User: The target is OorD, a subunit of Campylobacter 2-oxoglutarate-acceptor oxidoreductase: MSENESQRAIWTDESRCKACNICVSVCPSGAIAMRQDEGAVQGMMIDVVDEGACIGCRECELHCPDFAIFVAPKGFKFARLSSQAREMAEKIKNNNFMKPKDA

The starting nanobody is: QWQLVESGGGLVQAGGSLRLSCTASGFTLPIIAMGWYRQTAGNEREWVALIYLYGTTEYADSVKGRFTISRDNAKNTVYLQMNSLKPEDTAVYYCTADTLDRELYEADKYWGQGTPVTVSS

In silico complex, binder last:
Amino acid sequence: MSENESQRAIWTDESRCKACNICVSVCPSGAIAMRQDEGAVQGMMIDVVDEGACIGCRECELHCPDFAIFVAPKGFKFARLSSQAREMAEKIKNNNFMKPKDA
Amino acid sequence: QWQLVESGGGLVQAGGSLRLSCTASGFTLPIIAMGWYRQTAGNEREWVALIYLYGTTEYADSVKGRFTISRDNAKNTVYLQMNSLKPEDTAVYYCTADTLDRELYEADKYWGQGTPVTVSS
């Protein structure tokens, strides 16, 4: 784990991620999404697209079968879940798990 | 043959309380979250509350402190306790269930038929 992640709400290990969409599916706030990545085996990769939206629920971490996503420890100052973030999470899920282009 | 069966809606005076319930059955995939949305005439559905399988809860700002979501995992049932109701809480309330297929990497959201709540002033 990099020392640089001590300031982040949520981060990923792309070397472990298989782009299975599970973490994005369970995220309530739209903090994460998939991006297209021609260098990845699946053509897709996990991306932290709005770190400030992370509420610290740890559902992504709990459900990741490859241990590729991590949430800051207790005591980090996470966001509260807004209706706008809730809507963004649904838009991402409905957009093939990718952040919509006009957001 | 999945089902989401909602109950508990009705007419109530401002300041009153209602308890909605929703029972999920017939799902072949794991339910990982349940929740409530509401819709007023002419508007899009608005998120109200969310509860995850392991108990994490979240609320829309407009209902925080007045509404409480809870879950009975043994019965696959969620409850929405709505206290201090206001006329602006008048809406059709929809139960939702989110499923996850870990083998096909698919997530789906299922909706109940809705239960109307009217809060009179």

How does it sit?

Reply: Numbering each chain sequentially, binder I32 in CDR1 rests on target V26. In CDR2, Y52, Y54 and E58 cover target V26, P28, I55, E59, L62 and L81. In CDR3, Y105 meets target C20 and I22, and K109 pairs with target E90. Framework W47 lies against target L81 and R86. Structures and outcomes are computed rather than measured, with each effect judged by how a structure predictor scores the interface.

User: What does L50→F do in the first round?

Reply: It gives a poorer predicted binder. In CDR2, L50 only grazes target P28 and R86. Phenylalanine may be too bulky there, but the variant has no reliable pose to inspect.

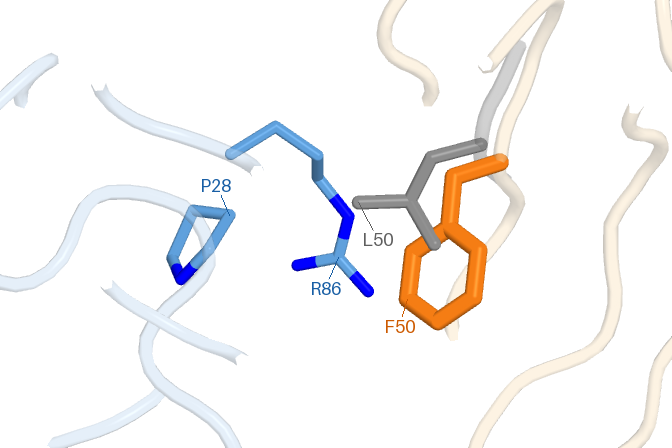
L50→F near target P28 and R86, with the old side chain gray, the new one orange and target residues blue. The close-ups each come from a single predicted structure, whose polar contacts are dashed; the discussion ignores those that don't recur across predictions.

User: And going smaller, with L50→G?

Reply: The modelled interface deteriorates sharply, and the binder's placement is uncertain. Glycine removes the side chain and loosens the backbone, so leucine may help support CDR2.

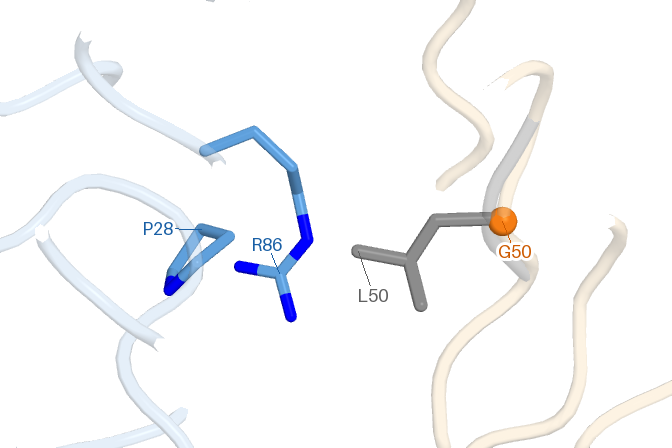
L50→G overlaid on the earlier pose, beside target P28 and R86.

User: What about L100→N in CDR3?

Reply: It is predicted to bind more weakly. Binder L100 brushes target I22 and S25, whereas asparagine yields no dependable pose. A polar amide may be a poor neighbor for that isoleucine.

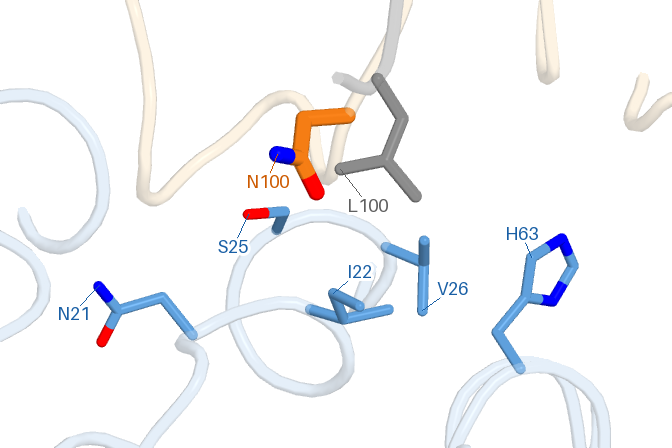
L100→N on the earlier pose, with target I22, S25 and V26.

User: How does T56→I fare?

Reply: It is inferior by the score. T56 in CDR2 skims target C57 and E59, and the variant cannot be placed confidently. Such light contacts leave the loss unexplained.

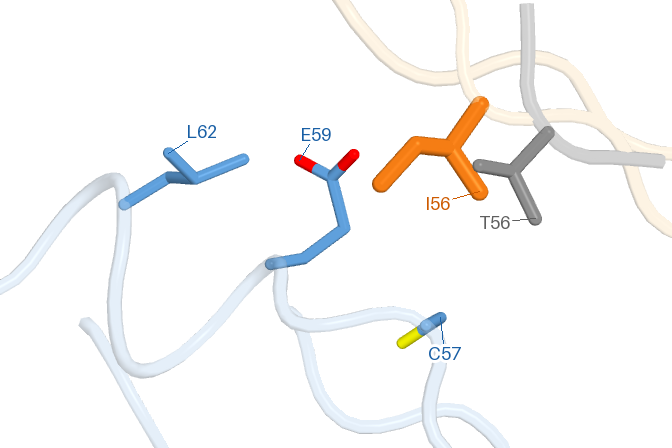
T56→I beside target C57, E59 and L62.

User: And L50→W?

Reply: This mutation is predicted to destabilize the complex. Leucine's light touch on target P28 and R86 gives way to an uncertain pose. With both aromatics and glycine losing, a medium-sized side chain seems preferred.

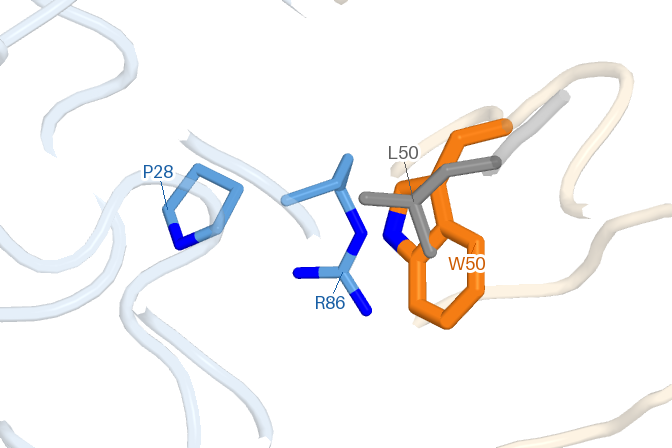
L50→W near target P28 and R86.

User: What happens with Y105→I?

Reply: Predicted binding is much weaker. Binder Y105 lies against target C20 and I22, and no trustworthy pose emerges with isoleucine. A shorter, branched side chain probably cannot replace the broad ring.

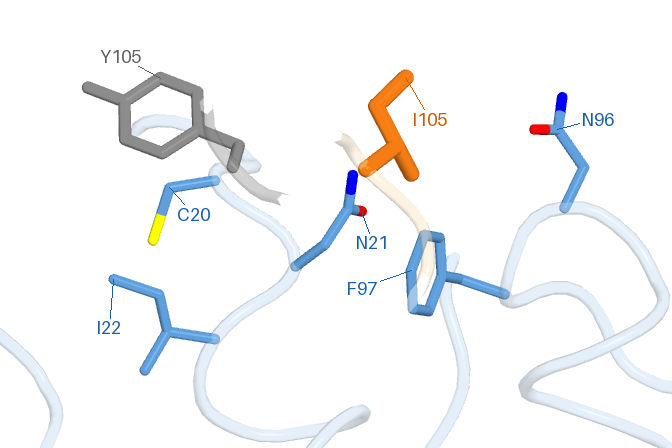
Y105→I on the earlier pose, with target C20, I22 and F97.

User: What about E58→Y?

Reply: The modelled interface improves greatly, making this the current lead. Both side chains contact target I55 and L81, so the partners stay the same. That hydrophobic patch probably accepts an uncharged residue more readily than a carboxylate, which is costly to remove from water.

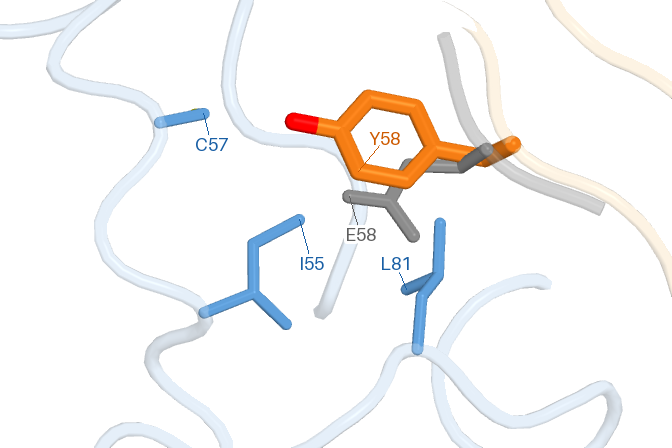
E58→Y beside target I55, C57 and L81.

User: What does adding A107→T do?

Reply: The result is inferior to the current lead by the score. In CDR3, A107 hardly reaches target S25, while threonine presses against it and forms a hydrogen bond. Binder Y58 also gains contact with target C57. These additions do not explain the decline, and alanine stays.

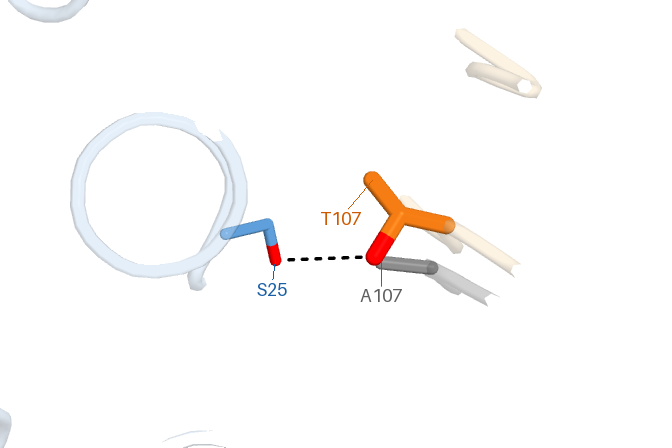
A107→T next to target S25.

User: And L100→K?

Reply: It makes a far poorer predicted binder. In the current lead, L100 rests on target I22, but lysine leaves the pose unresolved. Together with asparagine, this suggests the site wants a nonpolar side chain.

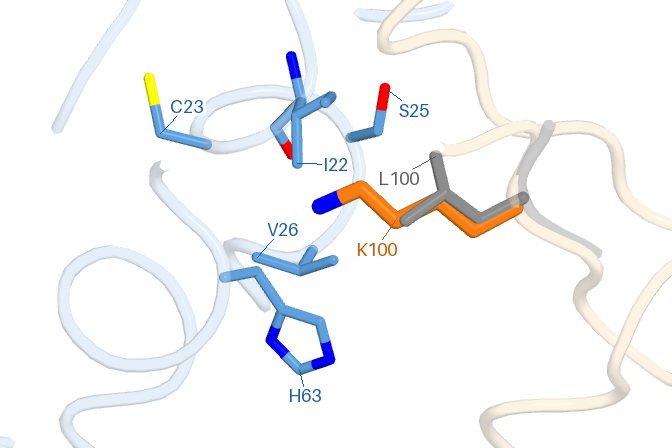
L100→K on the earlier pose, near target I22, V26 and H63.

User: How about A33→F in CDR1?

Reply: It is superior by the score and joins Y58 in the current lead. Alanine has no consistent contact, whereas phenylalanine lightly touches target S25, V26, R86, E90 and K93. Binder D98 gains a salt bridge to target K93, and binder K109 no longer sits near that like charge. Meanwhile, binder R102 loses a hydrogen bond to target H63, and binder Y105 leaves target I22. The benefit may be indirect, through better charge pairing.

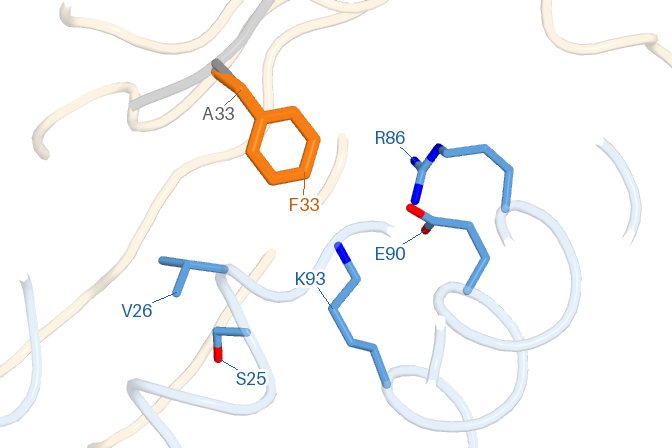
A33→F among target S25, V26, R86, E90 and K93.

User: What does D98→Q do in CDR3?

Reply: The modelled interface deteriorates. Binder D98 pairs with target K93, though it sits near acidic target E90. Glutamine instead hydrogen bonds to that lysine and the backbone of target S25, while binder Y105 replaces R102 against target I22. Neutral hydrogen bonds apparently do not repay the lost salt bridge.

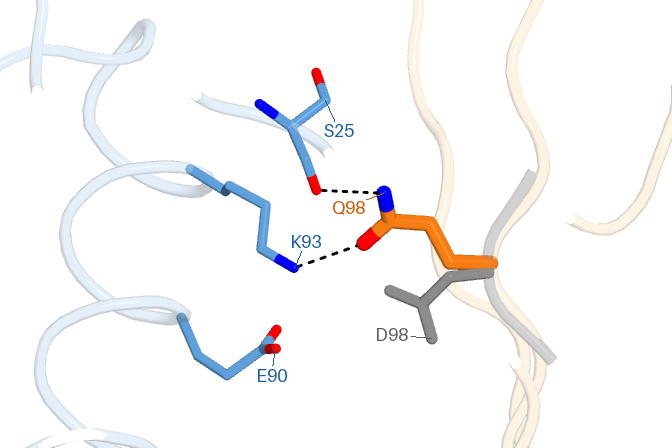
D98→Q with target S25, E90 and K93.

User: And E106→Y?

Reply: Predicted binding is essentially unchanged, so the current lead stands. Neither side chain at this CDR3 position keeps contact with the target, which probably explains the tolerance.

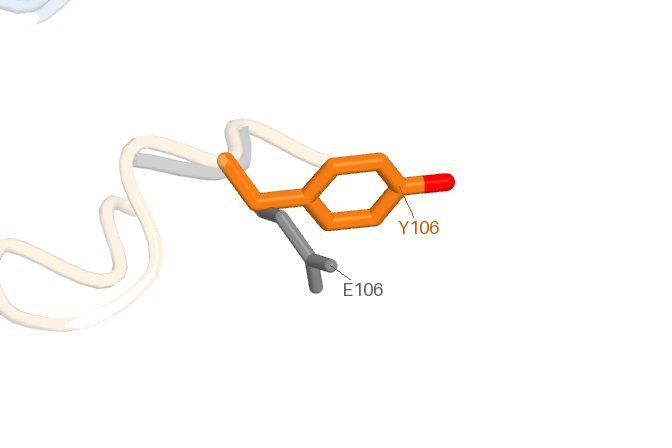
E106→Y, with no target residue close enough to draw.

User: What comes of K109→V?

Reply: It is predicted to destabilize the complex severely. Binder K109 lies against target E90 and forms a salt bridge with it, despite the nearby positive charge of target R86. Valine contacts target E90 and K93 but cannot pair charges. Binder F33, W47 and R102 gain packing against target V26, S83 and H63, respectively, yet the salt bridge seems to matter more.

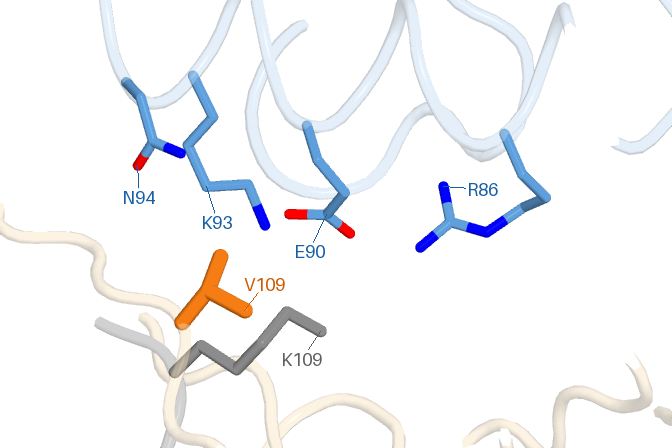
K109→V near target R86, E90 and K93.

User: How does D98→W fare?

Reply: It is far inferior by the score, with no credible pose. Tryptophan removes the charge that pairs with target K93, and its bulk may also crowd this polar site.

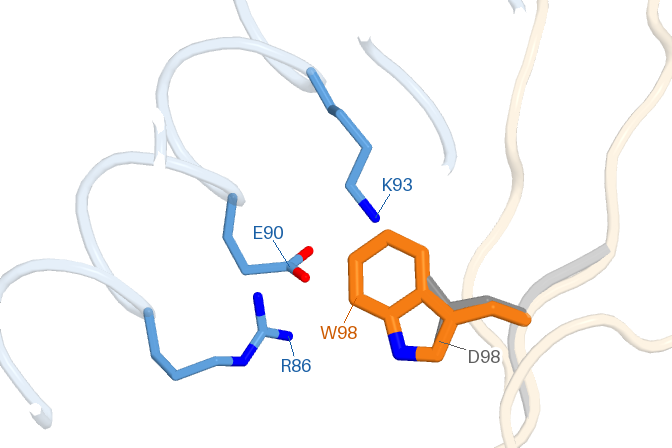
D98→W on the earlier pose, with target R86, E90 and K93.

User: What about Y58→A?

Reply: The score is about level, and Y58 is retained. Alanine keeps contact with target L81 but loses target I55. The ring therefore looks dispensable here, suggesting that the gain from E58→Y comes mostly from removing glutamate.

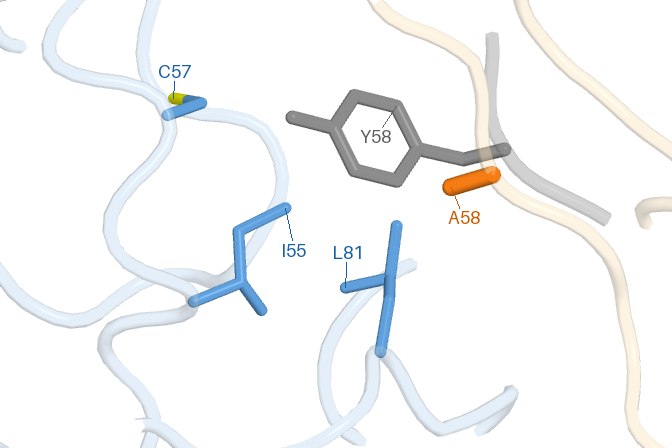
Y58→A beside target I55, C57 and L81.

User: And D98→L?

Reply: This variant is predicted to bind much more weakly and has no reliable placement. Leucine offers target K93 neither a charge nor a hydrogen bond. Since it fares badly like tryptophan, while glutamate costs less, polarity seems more important than size alone.

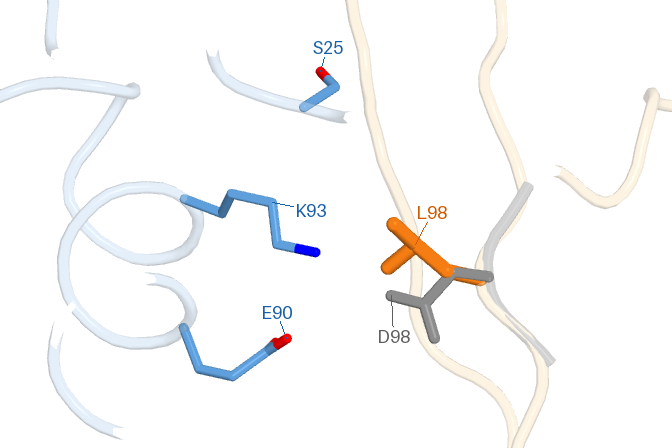
D98→L on the earlier pose, near target S25, E90 and K93.

User: What does Y52→A do?

Reply: It gives a poorer predicted binder. Binder Y52 hydrogen bonds to the backbone of target V26 and lies against target P28 and E59, whereas alanine only grazes that glutamate. Binder F33 settles against target V26, apparently too little to replace the tyrosine's reach and hydrogen bond.

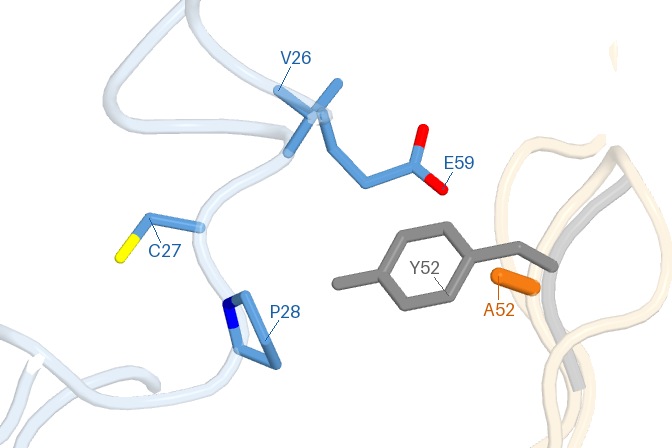
Y52→A with target V26, P28 and E59.

User: How about F33→H?

Reply: The modelled interface deteriorates. Phenylalanine's light contacts, including target V26 and K93, give way to no persistent contact. The smaller, more polar ring may fill this space less well.

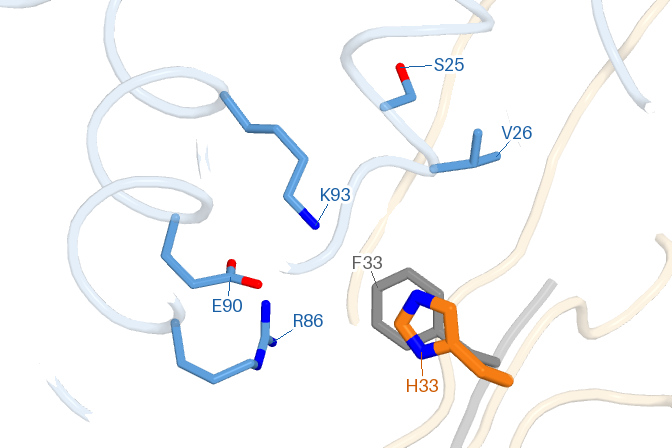
F33→H among target S25, V26, R86, E90 and K93.

User: And I32→A?

Reply: Predicted binding holds about steady, and the current lead keeps I32. Alanine loses the contact with target V26, so that packing seems to contribute little.

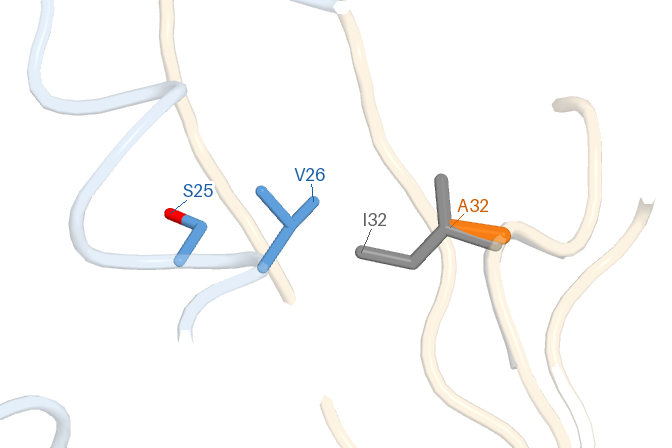
I32→A beside target S25 and V26.

User: Which design is best overall?

Reply: The one carrying A33→F/E58→Y, which is predicted to bind far more tightly than the start, with moderate confidence in its modelled interface: QWQLVESGGGLVQAGGSLRLSCTASGFTLPIIFMGWYRQTAGNEREWVALIYLYGTTYYADSVKGRFTISRDNAKNTVYLQMNSLKPEDTAVYYCTADTLDRELYEADKYWGQGTPVTVSS

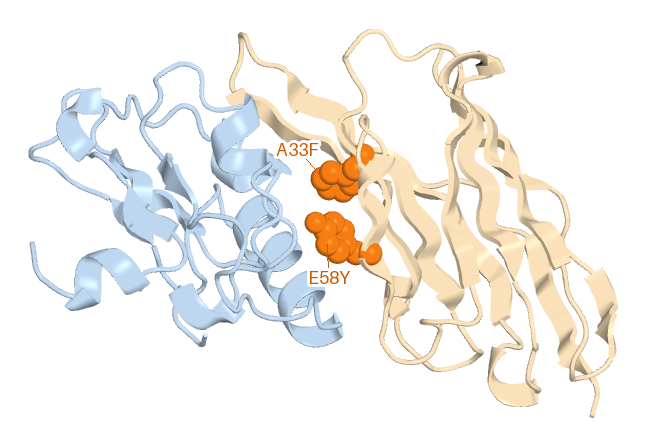
The final complex, with the target pale blue, the binder pale orange and the side chains from A33→F/E58→Y as orange spheres.

User: What does this target want from a binder?

Reply: The predictions favor complementary charges along one target helix, with binder D98 facing target K93 and binder K109 facing target E90. They also favor tyrosine at binder 52 for the backbone of target V26, tyrosine at binder 105 against target C20, and nonpolar binder L100 against target I22. Binder 58 does best uncharged beside target I55 and L81, with either tyrosine or alanine. Despite modest contacts, binder F33, L50, T56 and A107 outscore the alternatives tried, while positions 32 and 106 each tolerate a substitution.

On the binder, the predictions argue against glutamate at 58, hydrophobic replacements at 98 or 109, polar residues at 100, glycine or large aromatics at 50, and removing the tyrosines at 52 or 105.